Our target was the Death on curing protein of Stenotrophomonas, or possibly one domain of it. The site of interest ran across several helices, a short stretch of strand and the neighbouring loops, mixing hydrophobic surface with charged side chains.

The target sequence: MYLDLEAILALYDDLRHDFAVGVASIDPFKIEGALSRVESNFVYGNPPPGIPQLGALLGYSIAKAHAFGDGNKRTAFAAMDLFLQQNGWVNGADGIETAKKIEQVVANEISEAEFIEWIAMHCVDEYELFEEDHQFEEDVE

The starting design, a three-helix minibinder of 64 residues: MSSAREVIEAEKNFLKALKELRKAGEDNEEAREKLLEAALDFLRVFSPDYSEEEAEAFIEFFLN

Computed backbone of the complex, before any changes:
Amino acid sequence: MYLDLEAILALYDDLRHDFAVGVASIDPFKIEGALSRVESNFVYGNPPPGIPQLGALLGYSIAKAHAFGDGNKRTAFAAMDLFLQQNGWVNGADGIETAKKIEQVVANEISEAEFIEWIAMHCVDEYELFEEDHQFEEDVE
Amino acid sequence: MSSAREVIEAEKNFLKALKELRKAGEDNEEAREKLLEAALDFLRVFSPDYSEEEAEAFIEFFLN
Repeated sequence: MYLDLEAILALYDDLRHDFAVGVASIDPFKIEGALSRVESNFVYGNPPPGIPQLGALLGYSIAKAHAFGDGNKRTAFAAMDLFLQQNGWVNGADGIETAKKIEQVVANEISEAEFIEWIAMHCVDEYELFEEDHQFEEDVE
Repeated sequence: MSSAREVIEAEKNFLKALKELRKAGEDNEEAREKLLEAALDFLRVFSPDYSEEEAEAFIEFFLN
């Protein structure tokens, strides 16, 4: 499992307000807390969670973190999708439907377990959607 | 017909356009127009029937 804290913090910084100051309205320790929760579930989860479940947990945890003027919803969306993609999965749910689900999380209209199940049922293995070969262009990081 | 590669690329382009709008300021019409185009491209990976109005609503989720 790849859990790239620096990439997720960079996404968060890109998606918040345009100001260069890192403490405008959001404390980056709350993002680290969400990542720590994902890591704990990867290490200690029983039954062991799959990548789709861990990605959904990341998105849920960011969306619920209360540190935050604006940006929890959009950071949750982008960080979840980045995590999935870095671990060989893709969120196959419609972008508008994913946004609606995250709004339900923020509004306390969906439980953590329900959100995880919904995201996981829409996740596809990167290689299962591909019937073609796409590996030859991906050696730059 | 969508593939995982199409989703990844379209979402990457959309998030990049969103970052560029924030750098240019929300008043920048060129940046807003590029963001709308990228949002449509991303949404249309899932369904070709998405309208510009629906893409505007989707963008508002990311701006608010």

The binder's first helix stretched from target V90, past D81 and Q85, to D14 and L15. Its second helix and the following loop covered target G92 to I96, and its third lay by target K73, R74, F77 and A99. All the structures were computed, and computation, rather than measurement, decided whether each change strengthened binding, weakened it or left it alone.

## Mutant 1

L18Q/Y50L came out far behind the starting design in the prediction. Binder L18, in helix 1, had rested against target L15, while the loop residue Y50 had hydrogen-bonded to target D94 and touched I96. The mutant could not be placed reliably. A more polar side chain at 18 or the missing ring at 50 could have been responsible.

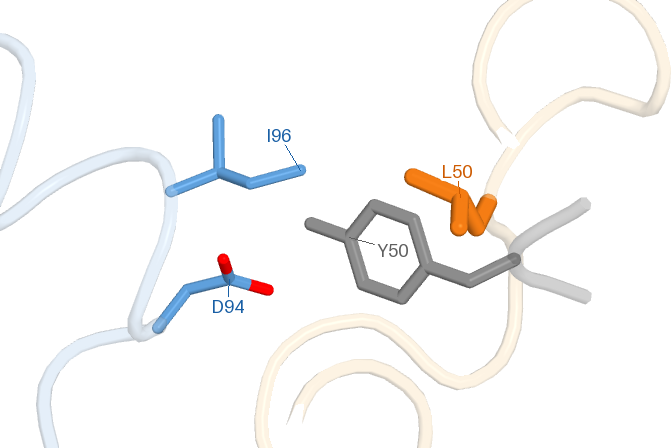
Y50L is laid onto the earlier pose, with the old side chain in gray, the new one in orange and target D94 and I96 in blue. The close-ups each come from a single predicted structure, whose polar contacts are dashed; a bond that most other predictions lack is treated as absent in the text.

## Mutant 2

With I8M/F46L/F61N, predicted affinity fell sharply. Each helix had a contact residue altered: binder I8 had met target Q85 and V90, binder F46 had covered target G92 to D94, and binder F61 had nestled among target K73, F77, A99, I102 and E103. No dependable complex emerged. A small, polar asparagine seemed ill suited to that last pocket, although its effect was not isolated.

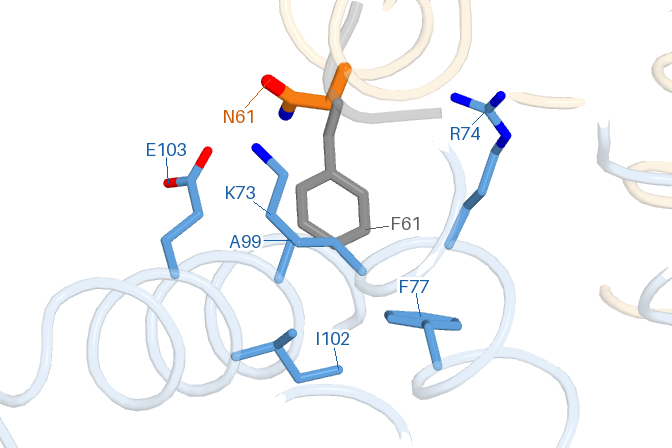
F61N is overlaid on the earlier pose among target K73, F77, A99, I102 and E103.

## Mutant 3

R5S/R22V/G25D was predicted to be harmless, but brought no gain and was not kept. Binder positions 5 and 25 had no lasting contact before or after. Binder R22, late in helix 1, had hydrogen-bonded to the backbone of target L15, whereas valine only grazed target D18 and F19. That loss may have been offset by removing a positive charge near target R74.

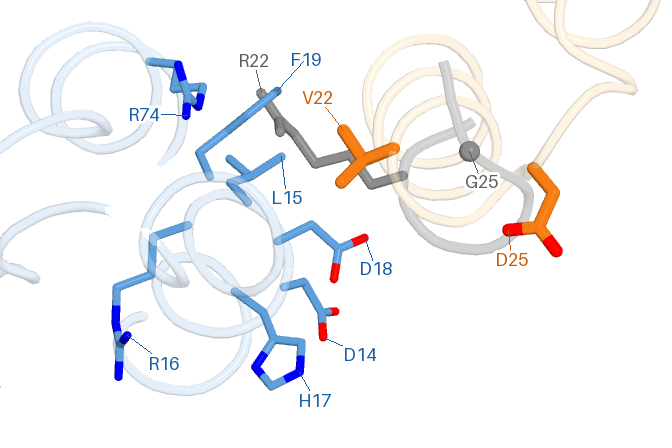
R22V/G25D is shown beside target D14 to F19 and R74.

## Mutant 4

A4T/R5N/F61M was a much poorer predicted binder. Binder A4 had sat against target V90 and E126, R5 had no regular partner, and the mutant's position was too uncertain to show new contacts. Methionine kept position 61 hydrophobic, but its flexible chain may have been a weak substitute for a flat ring beside target F77. The branched threonine could also have contributed.

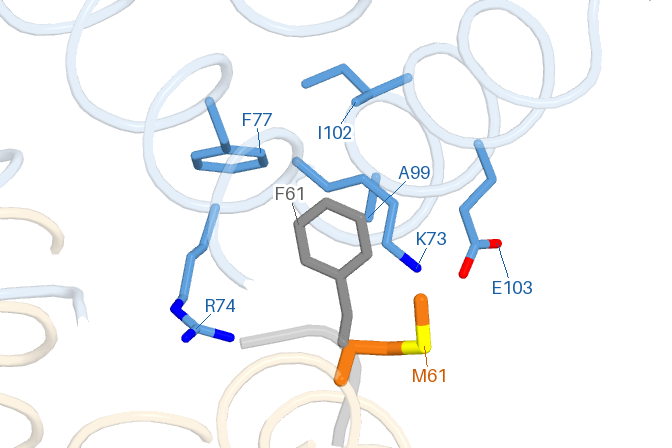
F61M is superimposed on the earlier pose near target K73, F77, A99 and I102.

## Mutant 5

Predicted affinity fell with F42R/F46N, both in helix 2. Binder position 42 only skimmed the target with either side chain. Asparagine at 46 traded the ring's broad contact for hydrogen bonds to the backbone of target G92, A93 and G95. Polar groups must shed water to form such bonds, so these may not have repaid the lost aromatic surface.

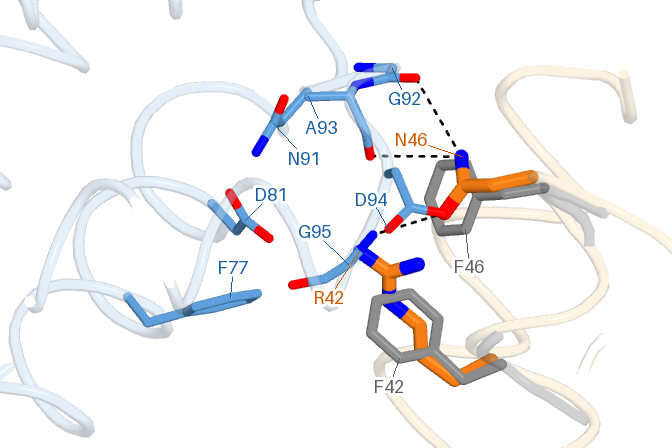
F42R/F46N appears with target F77, D81 and N91 to G95.

## Mutant 6

E11A/L15V/Y50L was predicted to be very harmful. In the middle of helix 1, binder E11 had hydrogen-bonded to target Q85, and binder L15 had touched target A78. Alanine could not make that bond, valine was shorter and less suited to a helix, and leucine at 50 again removed the ring beside target D94. Without a trustworthy pose, all three remained suspects.

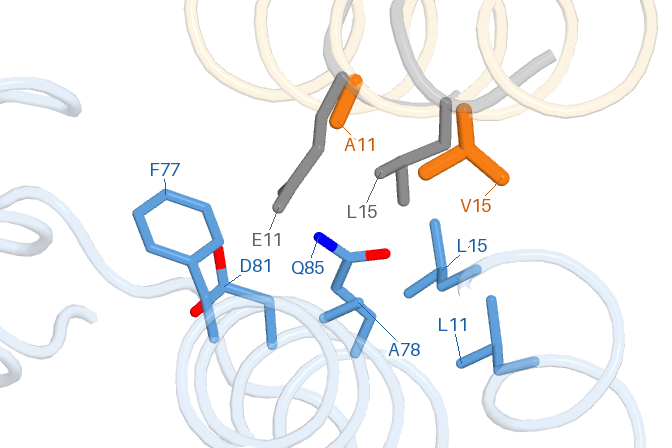
E11A/L15V is laid onto the earlier pose beside target L15, A78, D81 and Q85.

## Mutant 7

R5K/E11Q/Y50F came out behind in the prediction. Binder position 5 still had no stable contact. Glutamine at 11 kept the hydrogen bond to target Q85 while removing a negative charge near target D81, seemingly a benign exchange. Phenylalanine at 50 stayed against target D94 and I96 but lost its hydrogen bond, and binder F58 slipped off target A99. These small differences did not single out a cause.

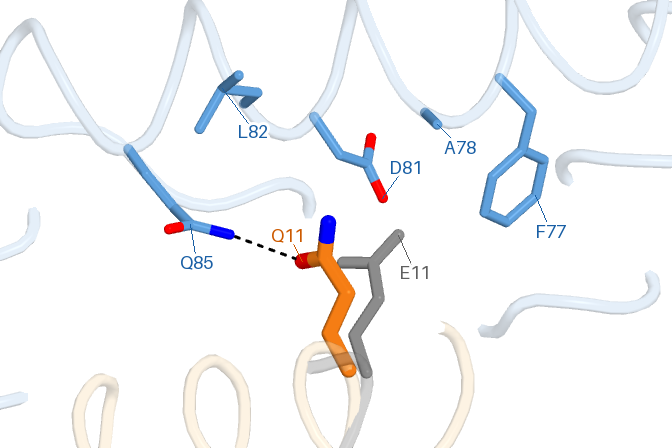
E11Q is shown with target F77, A78, D81, L82 and Q85.

## Mutant 8

S3A/G25N left predicted affinity about level, so the starting sequence remained the working design. Binder position 3 gave up its contact with target F130, and position 25, also in a loop, still had no consistent partner. Binder A4 lost target E126 as well, suggesting that these peripheral contacts contributed little.

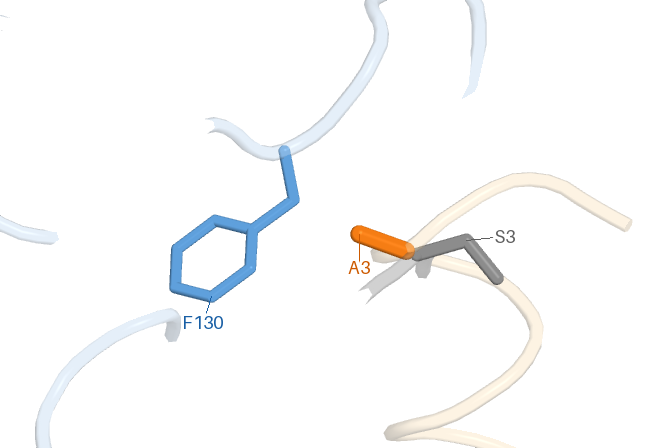
S3A is shown with target F130.

## Mutant 9

With A4P/L15Y, predicted affinity rose, and this mutant became the working design. Proline, often tolerated at the start of a helix, kept the contact with target V90 and exchanged E126 for V124 and L129. Tyrosine at binder position 15 retained target A78 and also reached target L15. Elsewhere, binder L63 gained target H17. Wider hydrophobic coverage was a plausible explanation, though neither mutation was tested alone.

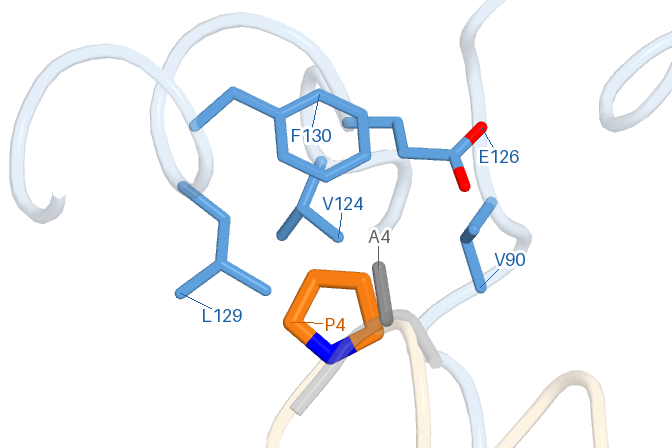
A4P appears with target V90, V124, E126, L129 and F130.

## Mutant 10

E54D/F58L, both in helix 3, came out ahead in the prediction and was carried forward. Either acid at binder position 54 merely brushed target I96. Binder F58 had contacted target F77, G95 and I96, whereas leucine kept only G95, and binder F61 now reached target R74. A smaller neighbour may have let F61 settle differently, but the contacts did not clearly explain the gain.

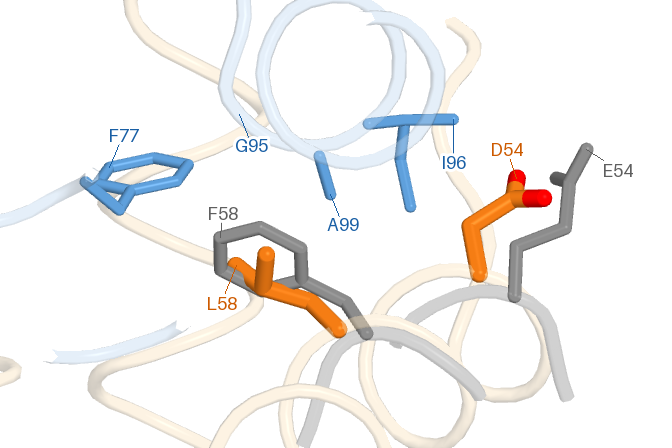
E54D/F58L is shown with target F77, G95, I96 and A99.

## Mutant 11

F46H/A57E was a poorer predicted binder than the working design. Histidine preserved the contacts with target G92 to D94 and added hydrogen bonds to the backbone of N91 and A93. Glutamate, in helix 3, pressed against target I96, which alanine had scarcely reached. Partly burying a polar ring, or a charge beside a hydrophobic side chain, may have cost more than the new contacts returned.

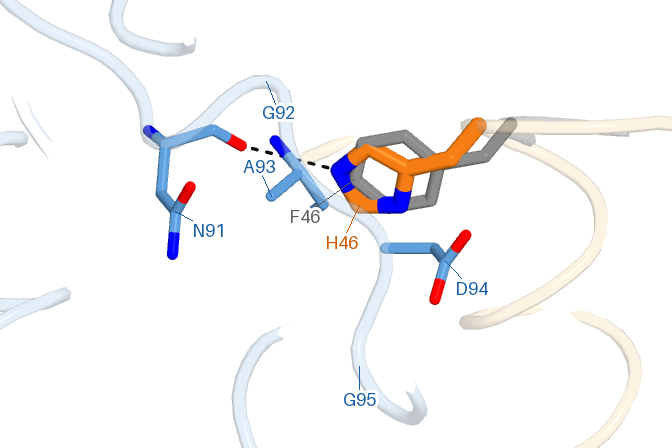
F46H is shown alongside target N91 to G95.

## Mutant 12

F61L/L63Q brought a large fall in predicted affinity. Binder F61 had touched target K73, R74, F77, A99, I102 and E103, but leucine held on to A99 alone. Glutamine at 63 stayed beside target H17 and gained a backbone hydrogen bond with target R74. The underfilled pocket at 61 was the likelier cause, in keeping with the asparagine and methionine mutants.

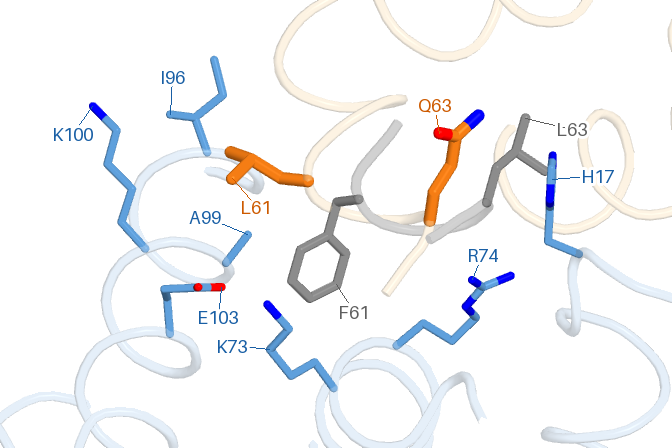
F61L/L63Q appears with target H17, K73, R74, A99 and E103.

## Mutant 13

The prediction put M1L/A57M/F62N far behind. Binder M1 and A57 had made only glancing contact with target G92 and I96, respectively. Binder F62, however, had lain against target R74 and F77, with a backbone hydrogen bond to R74. No convincing pose was found, but losing a ring suited to both arginine and aromatic neighbours seemed the most probable reason.

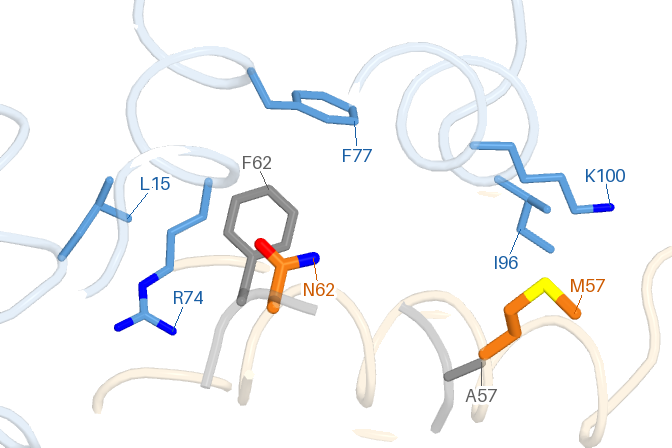
A57M/F62N is shown with target L15, R74, F77, I96 and K100.

## Mutant 14

P4F/Y50V was predicted to be harmful. Phenylalanine at binder position 4 spread further than proline, reaching target Q85, G88 and W89, while valine at 50 hardly met target D94. Binder I8 also lost target V90, and binder K19 no longer rested against target D14. The bulky ring may have displaced helix 1, or the short valine may have left too much uncovered.

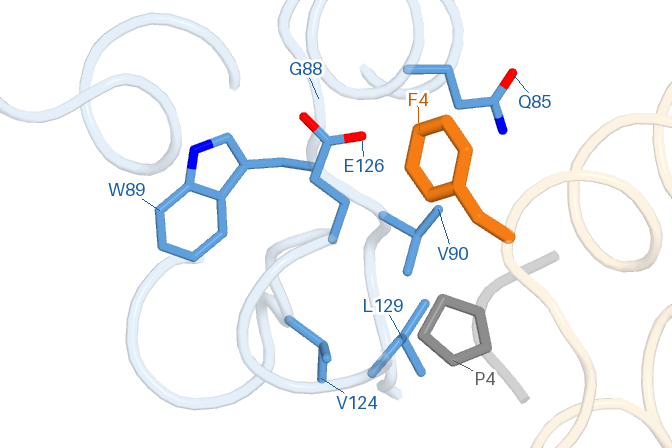
P4F is shown among target Q85, G88, W89, V90, E126 and L129.

## Mutant 15

R5E/E11Q gave a far poorer predicted binder. Binder R5 had lightly touched target E126 and Y127, and glutamate made no lasting contact, perhaps because that acidic region repelled it. Glutamine at 11 lost the hydrogen bond to target Q85. Since the same glutamine had kept that bond in mutant 7, the charge reversal or the changed background may have mattered.

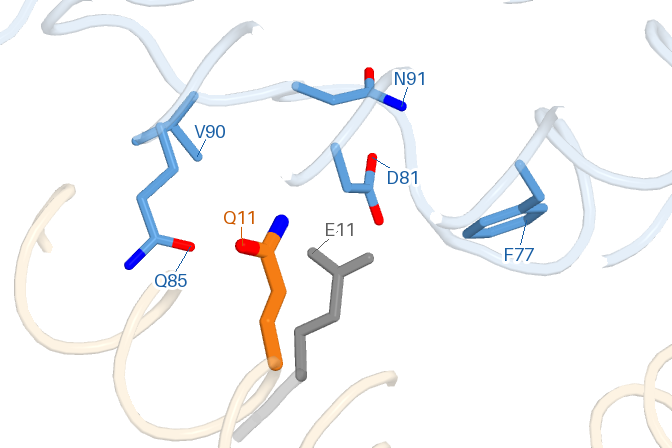
E11Q appears with target F77, D81, Q85, V90 and N91.

## Mutant 16

R22G/A31K/Y50F was predicted to be helpful and joined the working design. Binder R22 had by then lain along target R16 and H17, hydrogen-bonding to the R16 backbone, and glycine made only faint contact there. Position 31, in helix 2, had no steady partner either way. Phenylalanine at 50 stayed on target D94 but lost the hydrogen bond and target I96, while binder L18 regained target L15.

Removing a bulky positive side chain near target R16 may have eased the fit, although valine at 22 had brought no gain in mutant 3. Y50F had also appeared in a poorer predicted binder, so the credit belonged to the combination.

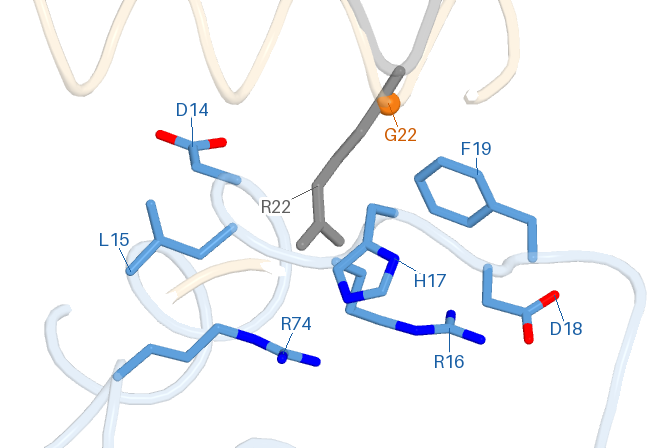
R22G is shown beside target D14 to F19 and R74.

## The resulting design and its lessons

Mutant 16 was the best overall, carrying A4P/L15Y/R22G/A31K/Y50F/E54D/F58L. It was a far better predicted binder than the starting design, with a confidently modelled interface.

Its sequence: MSSPREVIEAEKNFYKALKELGKAGEDNEEKREKLLEAALDFLRVFSPDFSEEDAEALIEFFLN

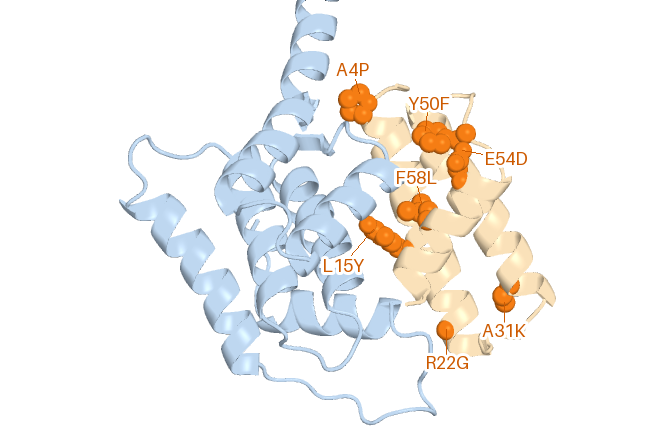
The whole final complex is shown with the target in pale blue, the binder in pale orange and the side chains that differ from the start as orange spheres.

Above all, the predictions favored an aromatic core: binder F61 in the pocket around target F77, A99 and I102, binder F62 against target R74 and F77, and binder F46 over target G92 to D94. They also favored a ring at binder position 50, although its hydrogen bond to target D94 was dispensable.

Along helix 1, the favored design placed a compact P4 and hydrophobic V7 and I8 against target V90, and binder Y15 and L18 against target L15. Binder E11 hydrogen-bonded to target Q85, and binder K19, which was never varied, formed a salt bridge with target D14. Smaller residues were accommodated at binder positions 22 and 58.

Because mutations always came in groups, each preference remained an inference. Within that limit, the predictions favored avoiding non-aromatic residues at binder positions 50, 61 and 62, polar ones at 46, and replacements for E11. Extra hydrogen bonds did not ensure a better predicted binder, and the favored designs all kept those four aromatic rings seated on the target.